The surface this binder covers is a patchwork of loops and short helices on a beta-lactamase-related domain-containing protein from Bacteroidota. It includes an acidic loop bearing a tryptophan, a largely hydrophobic stretch, and a polar run of asparagine, serine and lysine.

The target reads: MNRFITLILLMLLFSIARGQKTVTNKLEDLSIAVKNGAYPNLEGLIINKDDKKIYENYFHGFSKDSLHDTRSAFKSVAGILIGIAIDRGFIKSADEKVYSYFPEYRPYGNWDALKDSMTIENLLEMKSGFDCEEWDGTKDCEDDMQTKQDWIKFCLDLPLKNKPGTRWDYTSINAVLLGGIIAHASHMTVSDFADLYLFKPLGITNYRWTKDSMGHETTAGSFYISTRDLNKIGQLVLADGVFKGKIIVSKKWIKVMTEKRHKIEDFSNVGISKNSTAIPQPTYYSYTWYNEEVKTESFNYNIVFASGNGGQYIMVVRELGLVVSFNGNSYNSSKSKLPFDIMIKYILPSFEQK

The starting design, a 94-residue minibinder, reads: GVDILEVYRQYLDSGDESITFAEFFLRHLRRLVRDPDYADFYDDYIDDLARDDDEDDKRDFKRFQRLMVERFGPDALSPELRDVFRNLMIQFFI

In silico complex, binder last:
């Protein structure tokens, strides 16, 4: 009996040790690959598994104290802030009309009666209908906005090119207006609102905002935060709005914010990621968050994520209890999608249960 | 039309780390050009791009479009070609 119990215990310890060694080897291989030049623009990478930080590394002169430009990944934080504003009663619902929050800007430029139908949900879904092209080589609406003293006024004065709610059309000004709505509804600056209701409860104390000349903080990007603190945003999402036993945002909001809603036509991050083993899957957009299945012949996991130019990501893999945060500086390059190659080659295979 | 993801897969399969995707994609489009003045512009721009060590594909695509329009007028970029560049930049730079 004692020898039989001893053999069972040894087999259990061997299995545990073998599993930990396999995970460590693949993540160590990643660190070696970066040292050998594989991902030259990677700045920071944190992996959290089941509420435990299991990997933390910084590259190319960055450190745990470095603040990184989140780029458009901050739009996903703005989605959380709207949910908080709704939960706390500052905003009745996502069905509220955008222009009802800005009576002080009357009269509005380029007025179209359809603007009265625009809802907060239309902003969250990238279906505002504003004519604000950022991707045409001959004009850039975001650059135009940045030349103005009041970015909120610029956004409100834009013409429509589509009826609100009818077409997905990505533009940064949708997120700028989300920030303006929070500030109007709460009678706080967006930075004070975010600090009180999101950052302090998460223990986030070191960050930097960008503002227009009127002092309006933008929620569209140009927000600086550490890789560690970026990971906490993903932990909040994985835990359905709870962090360290505190409800910060409702579970209902997290579910609606992160569920698949709009299939983005002809768009696949895996298809761009430089990994030839990947089987491209469609990307979906919801309330400022993305979904994409990451598929190979060996596995298929859904990733809920925030995305920013240059390789900024908050990736949540609910099936594996994973939260992965990436910062990088591959701005304006296909290399900004290389974190999906890292996920496929090193991270997701490390946590498969066979 | 132009299958952006297929051209990108061809770029990846080439394994050529010495060229950017912007250079590769513009060389692909160049093979479709029939107008000799446009062809010369493509060739000159691609040659300048190949000598540039700074990788910024978004800038390179936007600058190509701007210079093309400045030289030949707005009709030099058909609505279809403008849509190709727009969709490409959305796919890579969101």
């Amino acid at each position: 009996m004692n020898r039989f119990i001893t053999l069972i215990l040894l087999m259990l310890l061997f299995s545990i040790a073998r599993g930990q060694k396999t995970v460590t080897n693949k993540l160590e291989d990643l660190s070696i690959a970066v040292k050998n030049g594989a991902y030259p623009n990677l700045e920071g990478l944190i992996i959290n598994k089941d509420d435990k930080k299991i990997y933390e590394n910084y590259f190319h002169g960055f450190s745990k104290d470095s603040l990184h430009d989140t780029r458009s990944a901050f739009k996903s934080v703005a989605g959380i802030l709207i949910g908080i504003a709704i939960d706390r009663g500052f905003i009745k619902s996502a069905d509220e009309k955008v222009y009802s929050y800005f009576p002080e800007y009357r009269p509005y430029g380029n007025w179209d009666a359809l603007k009265d139908s625009m809802t907060i949900e239309n902003l969250l879904e990238m279906k505002s209908g504003f004519d604000c092209e950022e991707w045409d080589g001959t004009k850039d609406c975001e650059d135009d906005m940045q030349t103005k003293q009041d970015w909120i006024k610029f956004c409100l004065d834009l013409p429509l090119k589509n009826k609100p709610g009818t077409r997905w059309d990505y533009t940064s000004i949708n997120a700028v207006l989300l920030g303006g709505i929070i500030a109007h509804a709460s009678h706080m600056t967006v930075s004070d609102f975010a600090d009180l209701y999101l950052f302090k409860p998460l223990g986030i104390t070191n960050y930097r905002w960008t503002k227009d000349s009127m002092g309006h903080e933008t929620t569209a990007g140009s927000f600086y935060i550490s890789t560690r603190d970026l990971n906490k945003i993903g932990q909040l999402v994985l835990a359905d709005g709870v962090f360290k036993g505190k409800i910060i945002v409702s579970k209902k909001w997290i579910k609606v914010m992160t569920e698949k809603r709009h299939k983005i036509e002809d768009f696949s991050n895996v298809g761009i990621s430089k990994n030839s083993t990947a089987i491209p899957q469609p990307t979906y957009y919801s309330y400022t968050w993305y979904n994409e299945e990451v598929k190979t012949e060996s596995f298929n996991y859904n990733i809920v994520f925030a995305s920013g130019n240059g390789g900024q990501y908050i990736m949540v893999v609910r099936e594996l209890g994973l939260v992965v945060s990436f910062n990088g500086n591959s701005y304006n390059s296909s290399k900004s999608k290389l974190p999906f190659d890292i996920m496929i080659k090193y991270i997701l295979p490390s946590f498969e249960q066979k | 039309g132009v299958d952006i993801l297929e051209v990108y897969r061809q770029y990846l399969d080439s394994g050529d780390e010495s060229i950017t995707f912007a250079e590769f994609f513009l060389r692909h489009l160049r093979r479709l050009v029939r107008d000799p003045d446009y062809a010369d512009f493509y060739d000159d721009y691609i040659d300048d791009l190949a000598r540039d060590d700074d990788e910024d594909d978004k800038r390179d695509f936007k600058r190509f479009q701007r210079l093309m329009v400045e030289r030949f007028g707005p009709d030099a970029l058909s609505p279809e070609l403008r849509d190709v560049f727009r969709n490409l930049m959305i796919q890579f730079f969101i």

Every structure here, and every verdict on whether binding rises, falls or holds, comes from computation rather than measurement. Each step applies a few swaps to the incumbent, the best design so far. Residues numbered up to 94 are the binder's, and all those with higher numbers are the target's.

If the binder carried I4V+D57E+I90M+Q91Y, would its binding get stronger? Ile4 has no lasting contact, Asp57 pairs backbones with Asn332, Ile90 rests on Trp135 and Phe267, and Gln91 also meets Phe267. Yes, it is predicted to get stronger, and this becomes the incumbent. Glu57 adds hydrogen bonds to Ser333 and Ser334, while Met90 lies against Trp135 and Trp168. Tyr91 covers Ile264 and Phe267 and hydrogen-bonds to Glu265's backbone. Val4 stays out of contact. Longer reach and a new ring plausibly help, though no single swap can claim the credit.

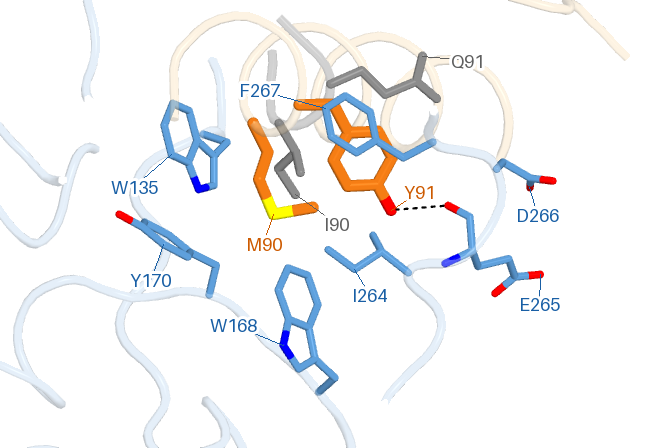
Q91Y and I90M near Trp135, Trp168 and Phe267, with old side chains gray, new ones orange and target residues blue. In every panel, a dashed line is a polar contact in that particular model; the discussion ignores those that don't recur across predictions.

How would you rate L5I+L12N+E55K+E57K? Leu5 grazes Ser268, Leu12 leans on Lys274, Glu55 forms a salt bridge with Lys335, and Glu57 holds the two serines. Very harmful, the prediction says, so the incumbent stays. No reliable bound arrangement emerges, leaving no contacts to read. Two charge reversals near Lys335 are reasonable suspects.

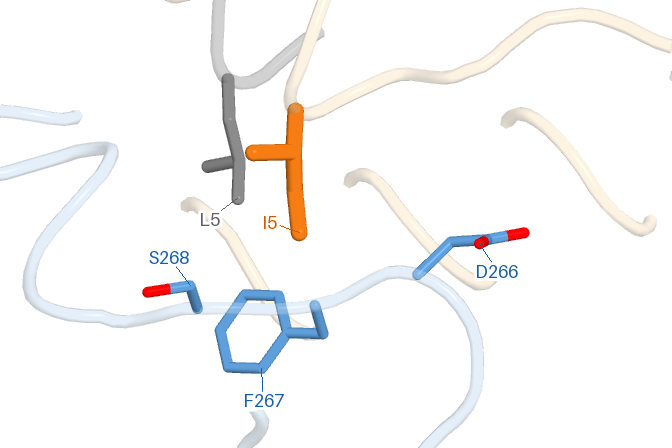
L5I beside Asp266, Phe267 and Ser268.

Suppose we swap in E55N+M89E, where Glu55 pairs with Lys335 and Met89 sits on Trp135. Is that an upgrade? No, a predicted downgrade, and we drop it. Asn55 loses the salt bridge and only skims Tyr331 through Ser333. Glu89 still touches Trp135, but brings negative charge to an acidic loop. Either could account for the loss.

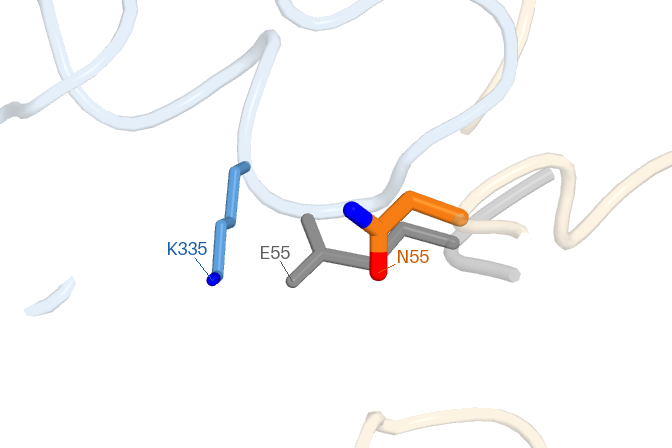
E55N beside Lys335.

Would R9H+F21L make a stronger or weaker binder? Arg9 brushes the loop around Ser273, and Phe21 rests on Ser334. Weaker, as modelled, so the incumbent holds. His9 settles on Gly271, but Leu21 scarcely reaches Ser334, and Glu57 loses its bond to Ser333. The larger ring may help support this serine-rich contact.

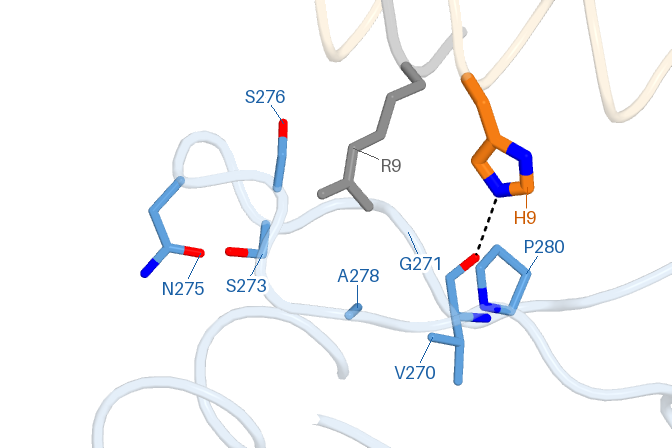
R9H near Gly271, Ser273 and Asn275.

Does L12E+E57N tend to improve or spoil binding? Leu12 touches Lys274, while Glu57 bonds to Ser333 and Ser334. It is predicted to spoil it badly, and is discarded. The binder shifts on the target. Glu12 meets Lys274 without forming a salt bridge, and Asn57 bonds only to Asn332. Like the original aspartate, asparagine seems too short to engage the serines.

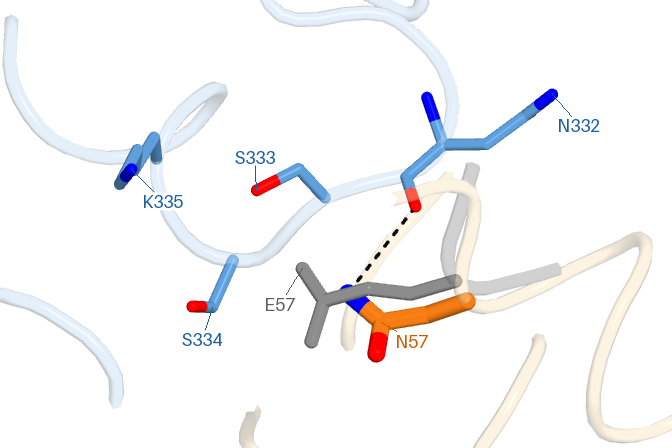
E57N beside Asn332, Ser333 and Ser334.

Would binding strengthen with D56V+F92L? Asp56 hydrogen-bonds to Asn332, and Phe92 lies on Ser334 with its backbone bonded to Ser336. No, it is expected to weaken sharply, so we keep the incumbent. Both replacements make only glancing contact, and Glu57 lets go of Ser333. Valine has no side-chain group for hydrogen bonding, and leucine probably fills the ring's place poorly.

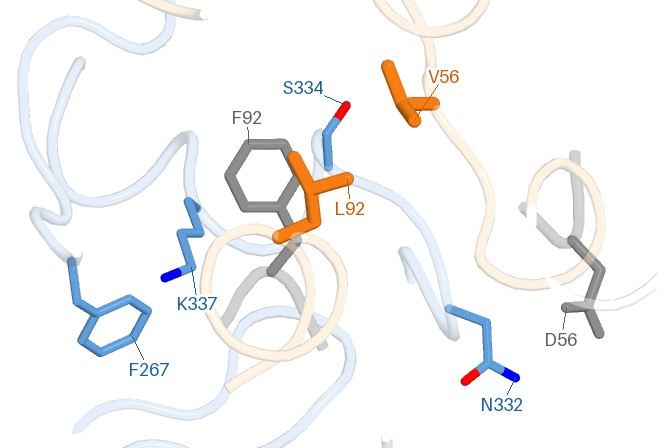
F92L and D56V near Asn332, Ser334 and Lys337.

What rating does L5P+L32Q deserve, given that Leu5 only grazes Ser268 and Leu32 has no lasting target contact? Beneficial, by prediction, and both swaps carry forward in a new incumbent. Pro5 nestles against Val270, as does Tyr91 now, and Arg66 meets Thr138. Proline is often tolerated near a helix's start, and its compact ring may suit this hydrophobic spot. Gln32 stays off the target, so contacts cannot explain any part it plays.

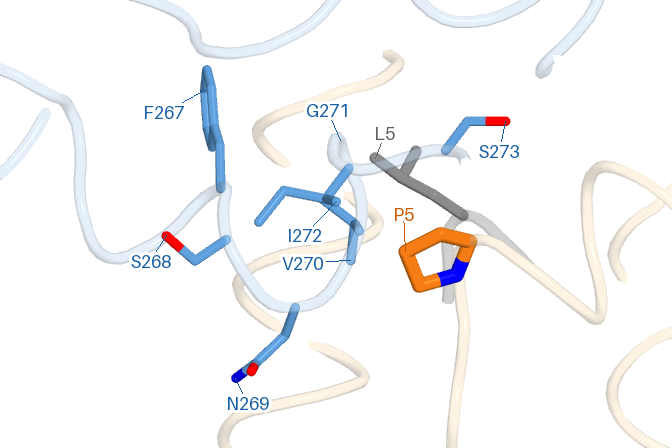
L5P beside Ser268, Val270 and Gly271.

Would Y38I+L88T be an upgrade? Tyr38 lies outside the interface, and Leu88 just brushes Val270. No, the prediction is more of a wash, and the incumbent remains. Ile38 still makes no contact, and Thr88 skims Val270 and Ile272. Neither position appears to bear much load.

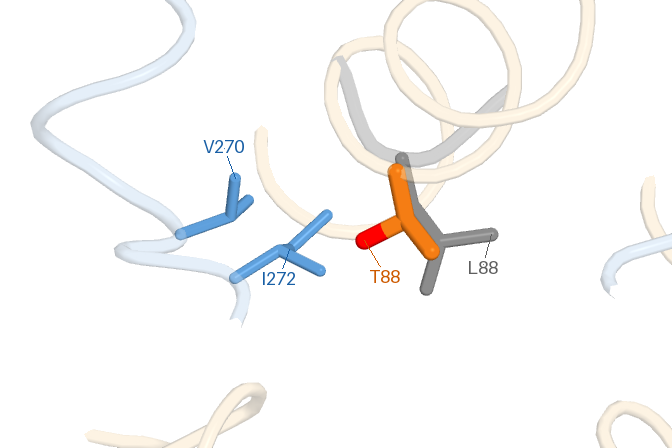
L88T beside Val270 and Ile272.

With K62R+M90E, would you call the binder stronger or weaker? Lys62 bonds to Lys139's backbone, and Met90 sits among Trp135, Trp168 and Phe267. Weaker, according to the model, and we set it aside. Arg62 adds a bond to Glu134's backbone and touches Trp135 and Gly137. Glu90, however, keeps only Trp135 of its three aromatic partners and lies near the like charge of Asp169. Charge in this aromatic cluster probably costs more than arginine adds.

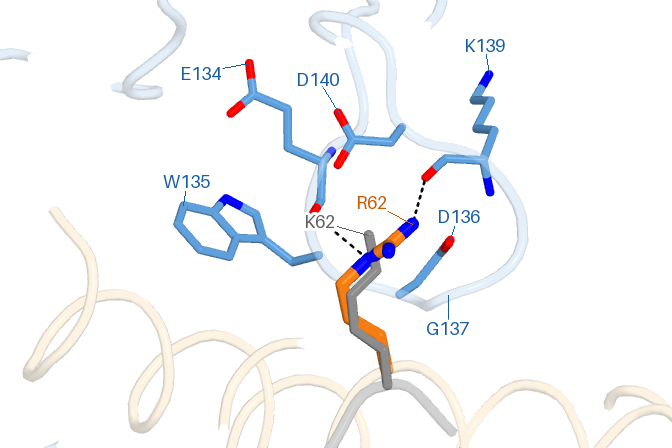
K62R beside Glu134, Trp135, Gly137 and Lys139.

Can you tell whether F92H+I94V improves or spoils binding? Phe92 rests on Ser334 and Lys337. The terminal Ile94 touches Trp135, Tyr170, Phe267 and Tyr290, and its backbone bonds to Ser307 and Gly308. The pair is predicted to spoil it, so the incumbent stands. His92 trades Lys337 for Ile272, and Val94 loses Phe267, Tyr290 and the Gly308 bond. Valine, one carbon smaller, likely underfills the aromatic pocket, though the more polar histidine may share the blame.

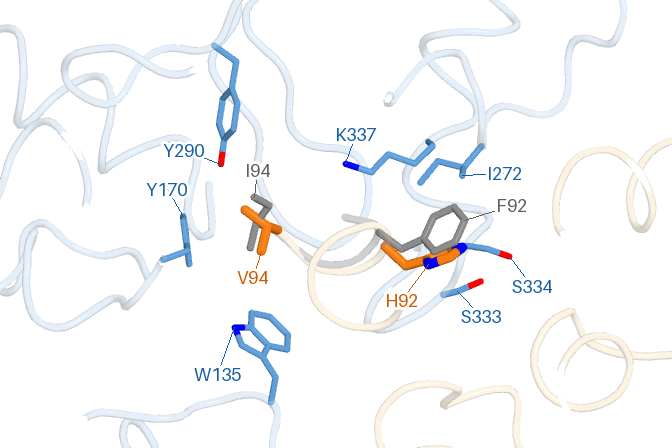
I94V and F92H near Trp135, Tyr170, Tyr290 and Ser334.

If the binder carried K62L+Y91T, would it hold on more tightly? Lys62 bonds to Lys139's backbone, while Tyr91 spreads over Phe267, Val270, Gly271 and Lys337. No, predicted binding weakens instead, and neither swap is kept. Leu62 touches Asp136 but loses the hydrogen bond. Thr91 reaches only Phe267 and Ile272, presumably too small to cover what the ring does.

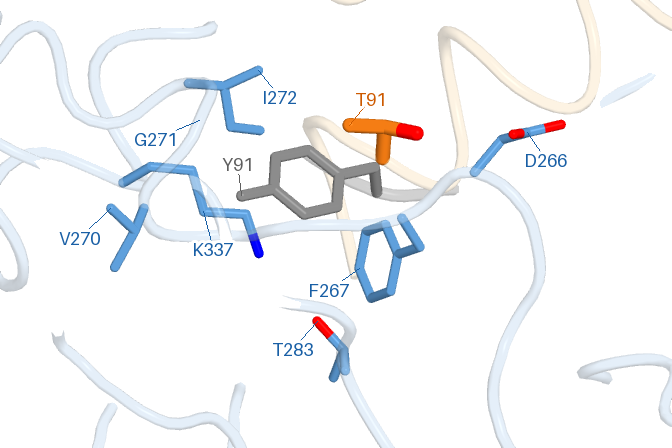
Y91T near Phe267, Val270, Ile272 and Lys337.

How does Y11T+K62S+M90K+F92H rate? Tyr11 grazes Ser334, Lys62 holds Lys139's backbone, Met90 fills the aromatic cluster, and Phe92 lies on Ser334 and Lys337. Very harmful, the computation suggests, and the incumbent is unchanged. The binder shifts, Thr11 loses contact, Ser62 merely rests on Gly137, and His92 leans on Ile272 instead. Lys90 gains a salt bridge with Asp169 but gives up Trp168 and Phe267. Blame is hard to assign, yet neither charge at position 90 has appeared in an improved design.

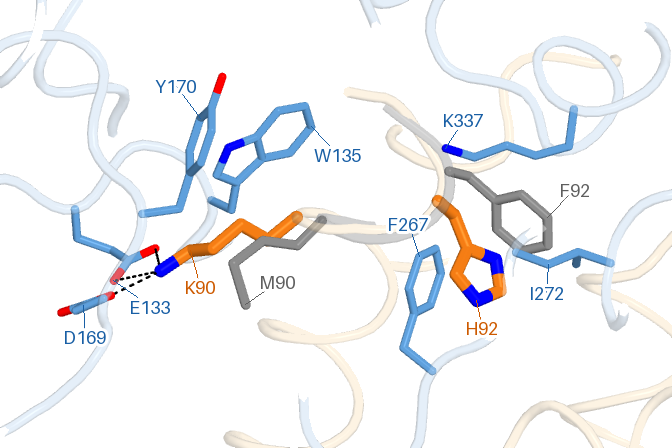
F92H and M90K near Trp135, Asp169, Phe267 and Ile272.

Suppose we make P5L+E55D, where Pro5 touches Val270 and Glu55 pairs with Lys335. Is that an upgrade? No, a downgrade in predicted binding, so the incumbent continues. Asp55 preserves the salt bridge, whereas Leu5 leaves Val270 and only skims its neighbours. This points toward proline as the useful part of L5P+L32Q, though the shorter acid could also matter.

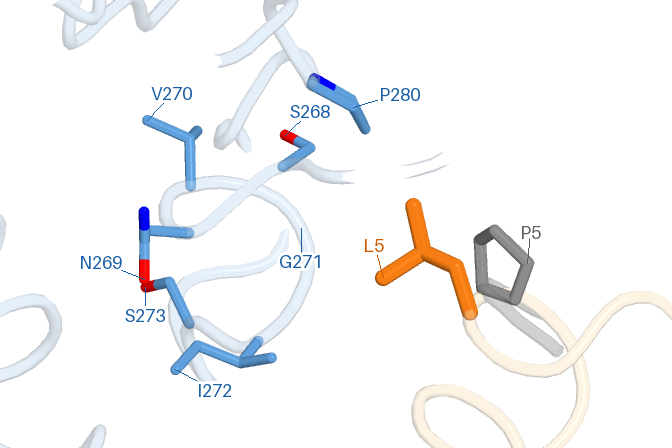
P5L near Ser268, Val270 and Ile272.

Does D13L+D56S give a stronger or weaker binder? Asp13 has no lasting contact, and Asp56 hydrogen-bonds to Asn332. Neither: predicted binding is comparable, and we retain the incumbent. Leu13 picks up Ser276, Ser56 hardly meets Asn332, and Phe92 loses its backbone bond to Ser336. Asp56's bond may be dispensable, unless the new leucine compensates. That casts more suspicion on F92L in the earlier D56V+F92L step.

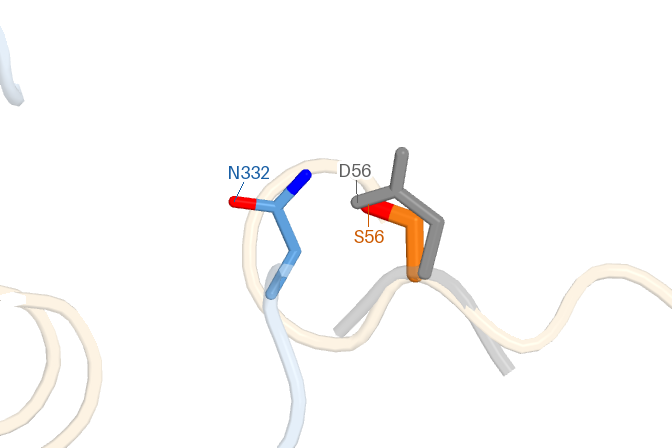
D56S beside Asn332.

Would F25K+Y91R tend to improve or spoil binding? Phe25 has no lasting target contact, while Tyr91 covers the patch around Phe267 and Val270. It is predicted to spoil it severely, and is dropped. The model finds no dependable bound arrangement. Arginine may fit the hydrophobic patch poorly, and lysine may disturb the binder's own fold, but no contacts are available to decide.

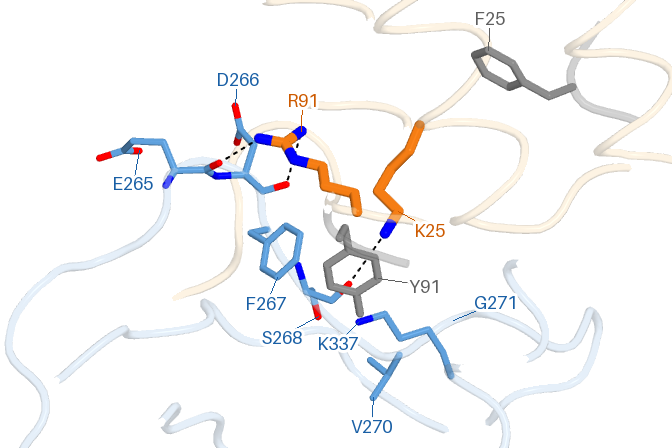
Y91R and F25K, with Phe267, Val270 and Lys337 among the target residues shown.

The best design overall therefore carries I4V+L5P+L32Q+D57E+I90M+Q91Y. It is predicted to bind better than the start, with a confidently modelled interface.

Its sequence is: GVDVPEVYRQYLDSGDESITFAEFFLRHLRRQVRDPDYADFYDDYIDDLARDDDEDEKRDFKRFQRLMVERFGPDALSPELRDVFRNLMMYFFI

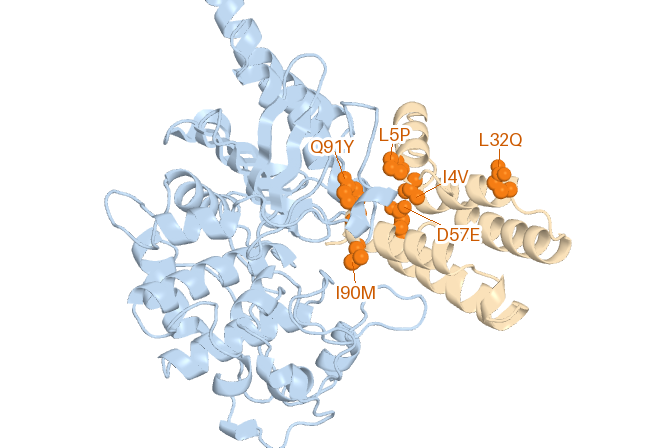
The final complex, with the target pale blue, the binder pale orange and the changed side chains as orange spheres.

What, then, does this target want? The predictions favor a hydrophobic, aromatic end to the binder's final helix: methionine at 89 and 90 against Trp135, tyrosine at 91 across Phe267 and Val270, and phenylalanine at 92 on Ser334 and Lys337. Ile94 fills the pocket by Tyr170 and Tyr290. Phe93 and Arg86, which forms salt bridges with Glu133 and Asp169, also sit in the interface but remain untested.

Around that core, the predictions favor glutamate at 57 to reach the serines, an acid at 55 facing Lys335, and proline at 5 against Val270. They lean toward keeping Phe21 and Lys62, while positions 13, 38 and 88 look more forgiving. Since swaps always came in groups, each preference is an inference. On that footing, avoid charges at 89 through 91, smaller side chains at 91, 92 and 94, and lysine at 55 and 57.